Designing a minibinder against a Cytophagia phosphohistidine phosphatase

The target was a phosphohistidine phosphatase from Cytophagia, possibly just one domain of the protein.

Target sequence: MMKKLLYLVRHGQAEDRAPMFRDFERELTSQGIMDSARMGKYLAQKSTQVDRMVTSSAARAYQTAKVMAEQLGYEQEAIVCVDKLYDGGPQAYLEAVNTTPENCSVLMLFGHNPDITYFGEYLTRSDVSSMEKGAVAIYEFEDLSWAEVSAKTARLLGYESPRQIRLS

Starting binder, 81 residues: MTRGFSLEERKAFWDMQYAFRRFEIAHRESGGGSAEARALLERRRAEVLAAIDEVRRRLPDNPEVQALVEEKLAFLREVRQ

A model of the two together, with the target as the first chain:
Amino acid sequence: MMKKLLYLVRHGQAEDRAPMFRDFERELTSQGIMDSARMGKYLAQKSTQVDRMVTSSAARAYQTAKVMAEQLGYEQEAIVCVDKLYDGGPQAYLEAVNTTPENCSVLMLFGHNPDITYFGEYLTRSDVSSMEKGAVAIYEFEDLSWAEVSAKTARLLGYESPRQIRLS
Amino acid sequence: MTRGFSLEERKAFWDMQYAFRRFEIAHRESGGGSAEARALLERRRAEVLAAIDEVRRRLPDNPEVQALVEEKLAFLREVRQ
């Protein structure tokens, strides 16, 4: 039985637009950094080992990936940036999944609402709550290649948010 | 500004911004003056300086980036050990 895990991560809290920056360039707040670090540490404590991290190129998503990579022991130089995860719709997420190397068992994708939430609904064919900032949704695929991932092919294993982790 | 950067230029720039934000956090939290807090602050300072060096290599001719680098260097100078 072959199992694959997909972690969908919505970027952490970001600043409102600074005078000289566009939306693409909005960065994590101090709280966004702290929430993302807490999430990464939480996942590390559960022995999460990530084979591939892929992120939207937008500053806030890339920075979330860097923070979590540090906590998870993932080599930050290996983080893959994909522009289309910023503005390419839910299809961009599917493409990122479908092109994942088969020697990877655990994929982590970093992106934005609403598309990241829509993609999760696509994978499970169920209505899920909109993802909170800094939250992680965990999906499992059994006996599928990454290229075969499509509608209704995932089981939702769990959902973690910075709010829920703070209660621990 | 940054969508026109190459992948390596963009990574260098965001890495600098991230390192500086972490320095700012460490600075805010160093008010008690513990040895541990001071050591962390100096690690963050070194990280910012290294990230600035990489930005200078990758983006030597961008005046908006240079202005941001100078602002960060000025802030680092004002925050003493």

The target's site combined helical residues, including Phe24, Ile33, Tyr62, Lys66, Val67 and Glu70, with loop residues such as Glu15 and Glu27. The binder met it with its first helix and the preceding loop. All structures and binding outcomes here were predicted by computer, not measured. Each mutant was built from the current lead, initially the starting binder, and swaps always refer to binder positions.

1. The first mutant combined D15M and R22Q. Binder Asp15 had hydrogen-bonded to target Tyr62 and formed a salt bridge with Lys66, while binder Arg22 had bridged to target Glu70. The complex was predicted to be far weaker than the starting one. No reliable binding geometry emerged. Losing two charge pairs was a plausible cause, though their effects could not be separated.

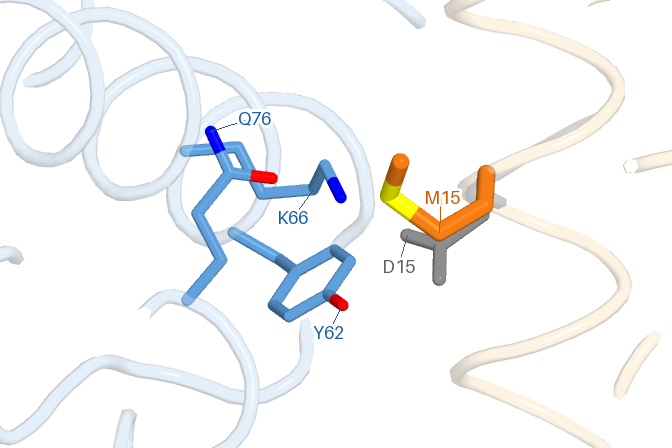
The D15M swap near target Tyr62 and Lys66, with the old side chain gray, the new one orange and target residues blue. Each close-up shows one of several predicted models, with close polar atoms joined by dashes; the description keeps to bonds found in a majority of the models.

2. R28K shortened a binder arginine that had hydrogen-bonded to target Ser30. Predicted affinity turned out essentially unchanged, and the lead stayed. The lysine made no lasting target contact, suggesting that the bond had contributed little.

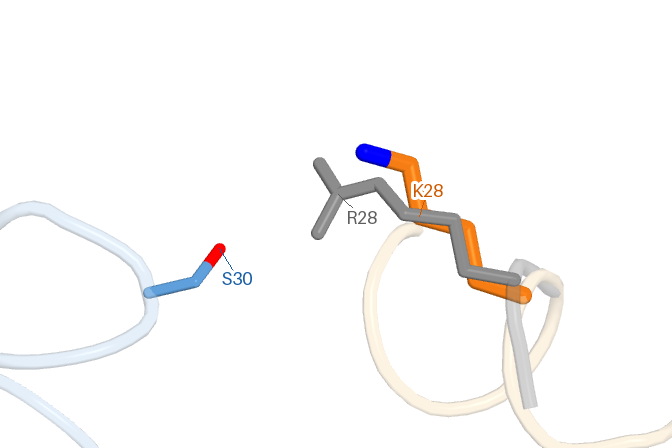
The R28K swap beside target Ser30.

3. Y18F and R21Q came together. Binder Tyr18 had rested against target Ile33, Lys66 and Val67 and hydrogen-bonded to Glu70. Binder Arg21 had paired with target Glu15 and touched Ile33. The swaps seemed to hurt predicted binding badly. The mutant could not be placed with confidence, and either the missing hydroxyl or the missing charge might have been responsible.

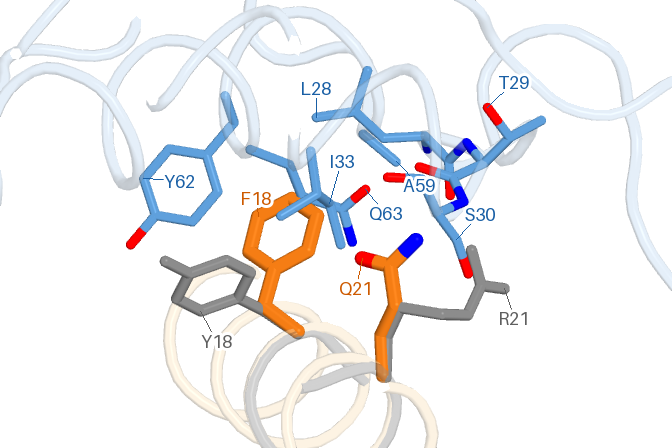
Y18F and R21Q, with target residues including Ser30, Ile33 and Tyr62.

4. L7S replaced a binder leucine lying against target Cys81. Modelled with the target, this mutant appeared the stronger binder and became the current lead. Ser7 had no persistent target contact, but binder Leu68 now reached target Met20 and Phe21. The smaller side chain may have let the binder settle differently.

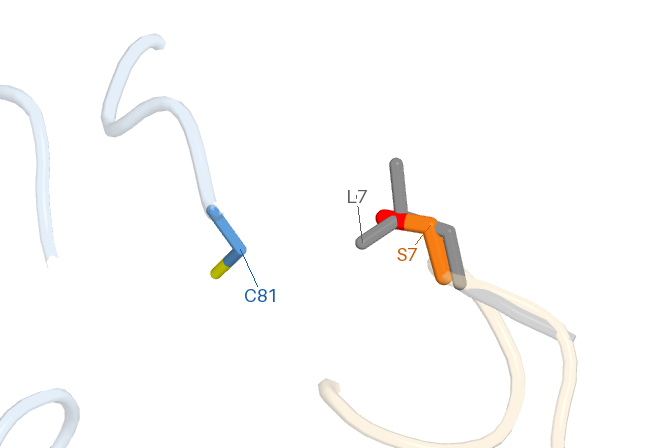
The L7S swap beside target Cys81.

5. R10H was paired with W14R. Binder Arg10 had touched target Phe24, hydrogen-bonded to Ser57 and formed a salt bridge with Asp83. Binder Trp14 had nestled among target Glu25, Glu27, Ala59 and Tyr62. The prediction placed this mutant far below the lead. Its position on the target was unresolved. Weakening a charge pair while putting a charge into an aromatic's seat was probably too disruptive.

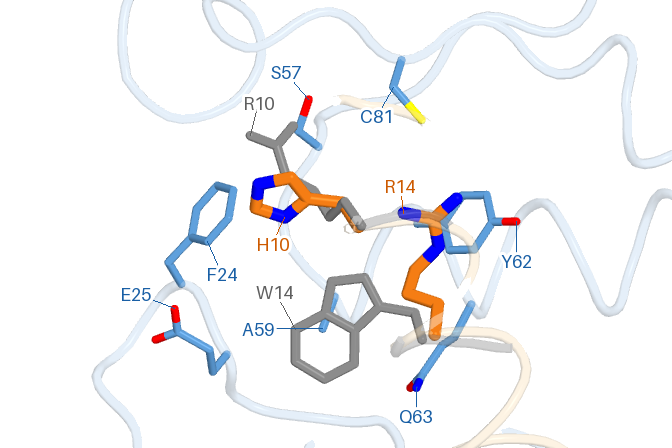
R10H and W14R, with target residues including Phe24, Ser57, Ala59 and Tyr62.

6. K11W altered a binder lysine that had lain along target Tyr62 and hydrogen-bonded to the backbone of Ile79. In predicted binding, the mutant fell far short of the lead. No dependable complex was found, perhaps because a rigid indole could not fit where a slender, flexible chain had run.

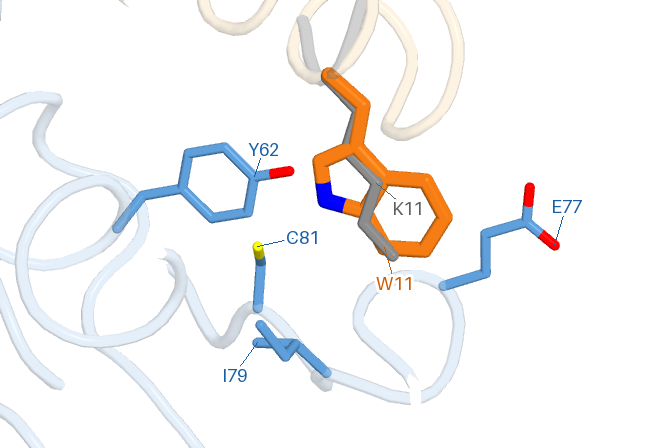
The K11W swap among target Tyr62, Glu77, Ile79 and Cys81.

7. R10K revisited the binder arginine contacting target Phe24, Ser57 and Asp83. This complex was expected to hold less tightly than the lead's. Lysine kept the Phe24 contact and the Asp83 salt bridge but lost Ser57, and several other contacts shifted. Charge alone apparently could not replace arginine's broad, hydrogen-bonding guanidinium group.

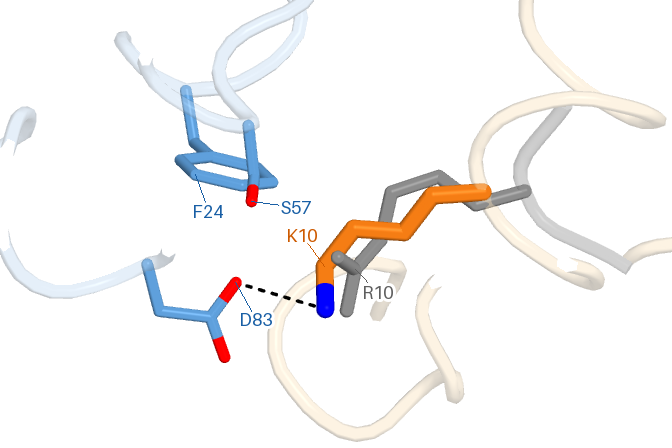
The R10K swap with target Phe24, Ser57 and Asp83.

8. D15F put an aromatic ring in place of the binder aspartate that engaged target Tyr62 and Lys66. Computed affinity came out far lower. No convincing arrangement remained. Together with the methionine mutant, this suggested that bulky, nonpolar side chains suited these polar partners poorly.

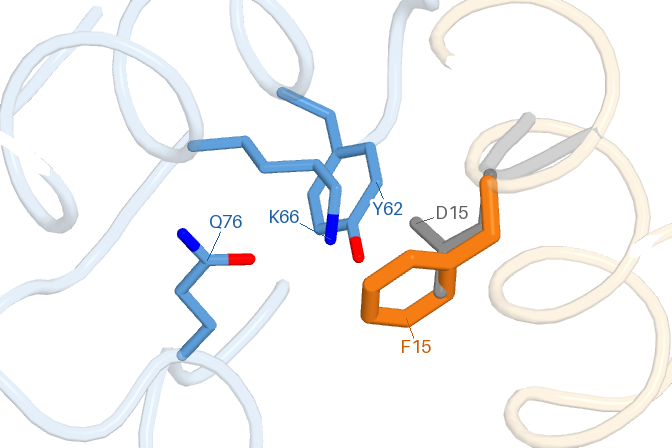
The D15F swap near target Tyr62, Lys66 and Gln76.

9. Y18V trimmed the binder tyrosine that, in the current lead, leaned on target Ile33, Lys66 and Val67. The swap seemed to do little to predicted binding and was not kept. Valine touched only target Gln63, while binder Trp14 gained contacts with target Phe24 and Ala58. The large ring was apparently dispensable.

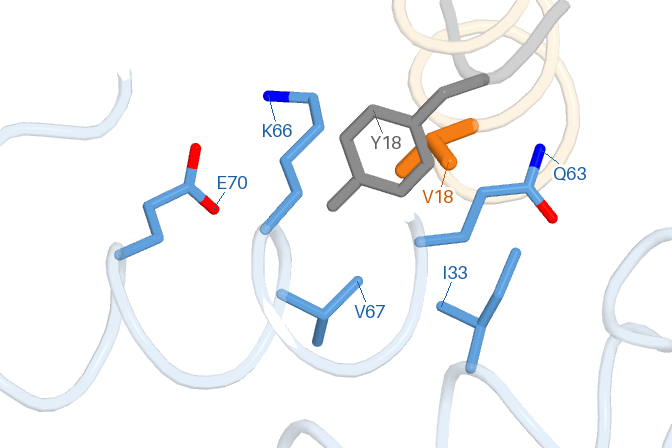
The Y18V swap with target Ile33, Gln63, Lys66, Val67 and Glu70.

10. R3I and R22G were made together. Binder Arg3 had touched target Phe24 and Tyr86 and paired with Asp87, and binder Arg22 had paired with target Glu70. The modelled mutant looked a far weaker binder. It lacked a trustworthy placement. Two salt bridges had been removed, and glycine may also have loosened the helix, but neither swap could be singled out.

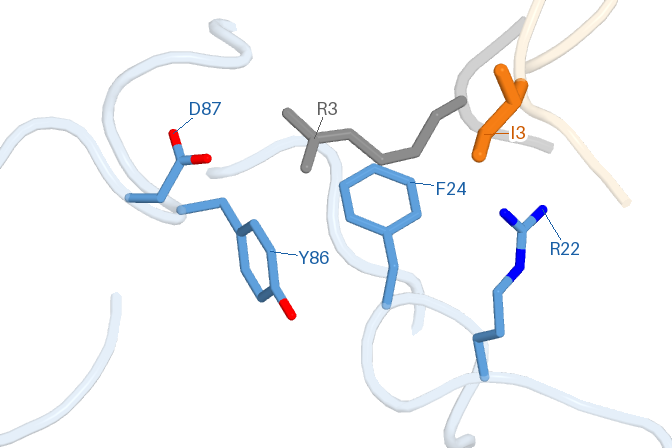
The R3I swap with target Arg22, Phe24, Tyr86 and Asp87.

11. R3M and R28S replaced binder Arg3, with those same contacts, and binder Arg28, the partner of target Ser30. The prediction put this mutant about level with the lead, which was retained. Met3 lay against the target's Arg22, and Ser28 made no regular contact. The bridge to target Asp87 therefore seemed inessential.

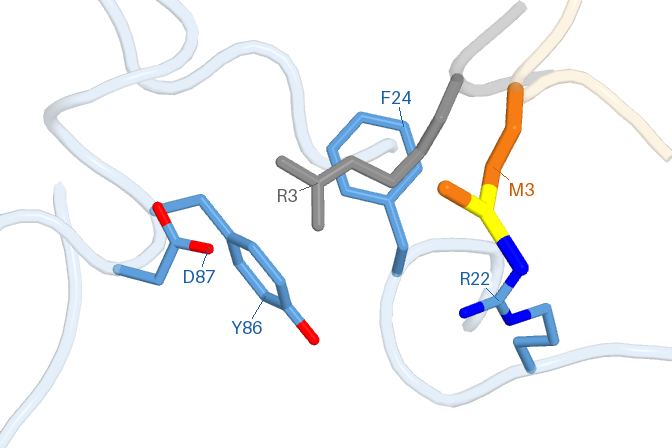
The R3M swap with target Arg22, Phe24, Tyr86 and Asp87.

12. W14F shrank the binder aromatic seated among target Glu25, Glu27, Ala59 and Tyr62. The mutant outperformed the lead in predicted binding and replaced it. Phe14 gave up Glu27, kept the other three and added target Phe24. Binder Asp15 also packed against target Tyr62, and binder Tyr18 against Gln63. The smaller ring probably let the helix sit more snugly.

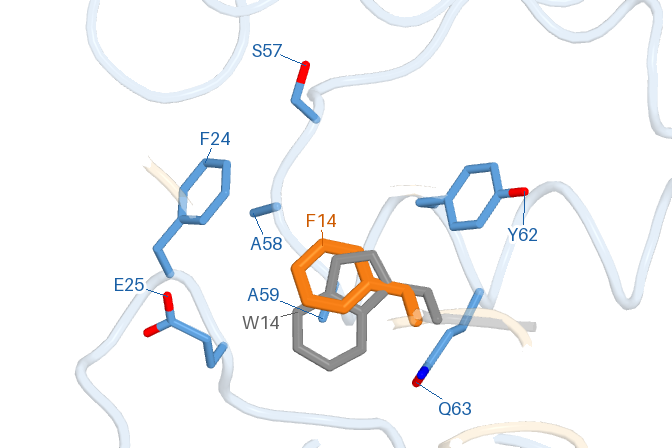
The W14F swap, with target residues including Phe24, Glu25, Ala59 and Tyr62.

13. Q17N shortened a binder glutamine that had touched and hydrogen-bonded to target Glu27. The resulting complex was predicted to be tighter, making this the current lead. Asparagine preserved both interactions. The backbone of binder Phe14 gained a hydrogen bond to target Gln63, and binder Arg21 and Ile25 reached target Ser30 and Ile33, respectively, although binder Arg3 lost its earlier partners. The shorter amide may have drawn the helix closer.

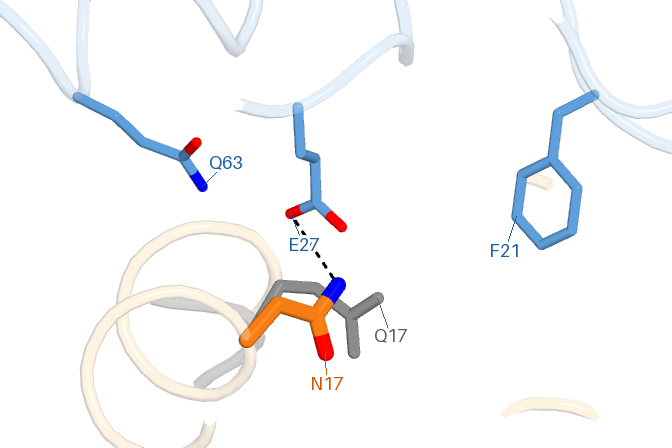
The Q17N swap with target Phe21, Glu27 and Gln63.

14. R21K changed the binder arginine that paired with target Glu15 and rested on Ser30 and Ile33. Predicted affinity turned out lower. Lysine retained the salt bridge and Ile33 but no longer touched Ser30. As at binder position 10, arginine's larger head group seemed to offer more than charge.

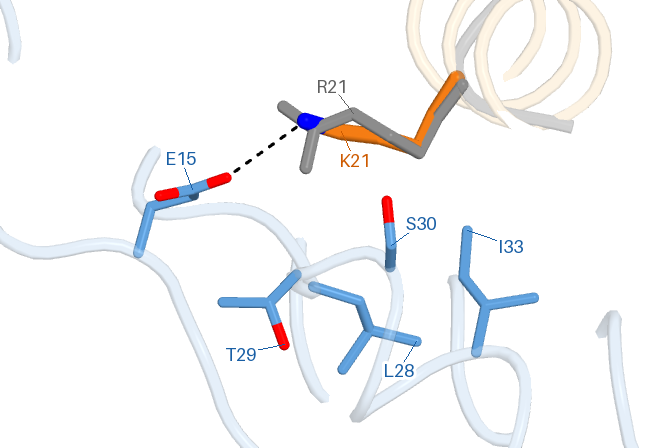
The R21K swap, with target residues including Glu15, Ser30 and Ile33.

15. E24K reversed the charge of a binder glutamate with no stable target contact. The swap seemed to hurt modelled binding severely. The lysine found no partner either, and binder Lys11 even gained a hydrogen bond to the backbone of target Ile79. The contacts did not explain this result.

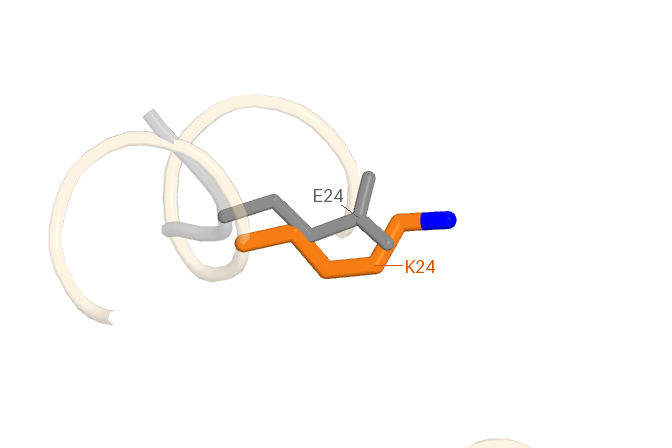
The E24K swap, with no target residue near enough to draw.

16. Y18L came with R28E. Binder Tyr18 had covered target Ile33, Gln63, Lys66 and Val67, whereas binder Arg28 only grazed Ser30. In the model this mutant appeared a stronger binder, and both swaps entered the lead. Leu18 kept all those partners except Lys66, Glu28 had none, and binder Arg44, on the second helix, gained a salt bridge to target Glu70. Leucine plausibly suited the largely nonpolar patch, but neither swap was tested alone.

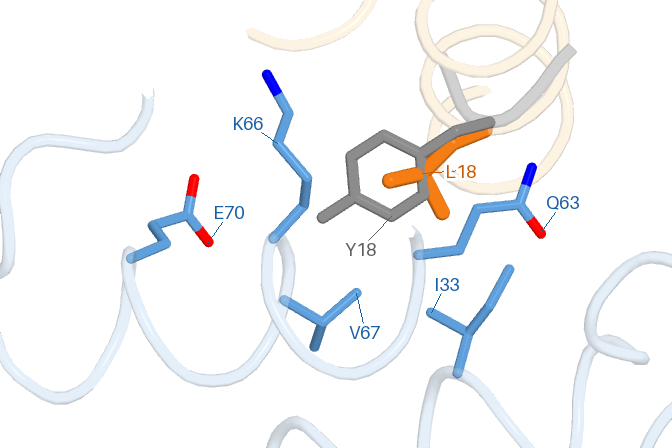
The Y18L swap with target Ile33, Gln63, Lys66, Val67 and Glu70.

17. D15S was combined with R22I. Binder Asp15 had engaged target Tyr62 and Lys66, and binder Arg22 had lain across target Ile33 and Val67 while bridging to Glu70. Predicted binding stood about level with the lead, so neither swap was adopted. Ser15 hydrogen-bonded to both Tyr62 and Lys66, and Ile22 kept the Ile33 contact. These interactions may have made up for the two lost salt bridges.

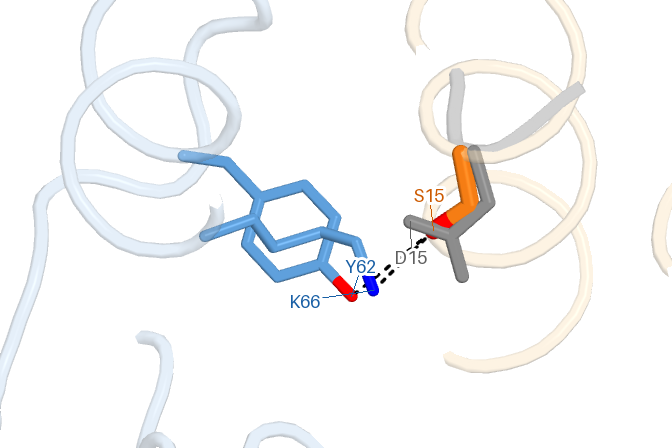
The D15S swap with target Tyr62 and Lys66.

The best design was mutant 16, carrying L7S, W14F, Q17N, Y18L and R28E. It was predicted to bind far better than the start, with a confidently modelled interface.

Final sequence: MTRGFSSEERKAFFDMNLAFRRFEIAHEESGGGSAEARALLERRRAEVLAAIDEVRRRLPDNPEVQALVEEKLAFLREVRQ

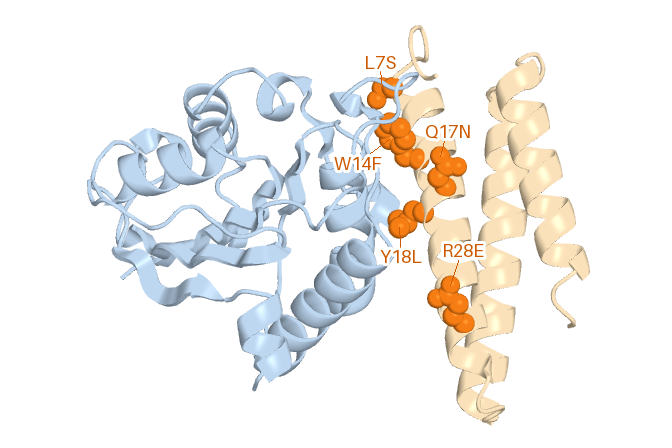
The final complex, with the target pale blue, the binder pale orange and side chains that differ from the start as orange spheres.

Against this target, the predictions favored a binder helix with moderately sized side chains at its center: phenylalanine at 14 against target Phe24, Ala59 and Tyr62, asparagine at 17 against Glu27, and probably leucine at 18 against Ile33 and Val67. On either side, arginine did better than lysine at binder positions 10 and 21, facing target Asp83 and Glu15. Position 15 suited a small polar residue able to engage target Tyr62 and Lys66, and position 7 did better with serine than leucine. Positions 3 and 28 seemed more forgiving, as did 22 when it kept some nonpolar contact. The predictions argued against bulky hydrophobic residues at 11 and 15, against lysine at 24 despite its lack of contacts, and, less certainly, against arginine at 14 or glycine at 22.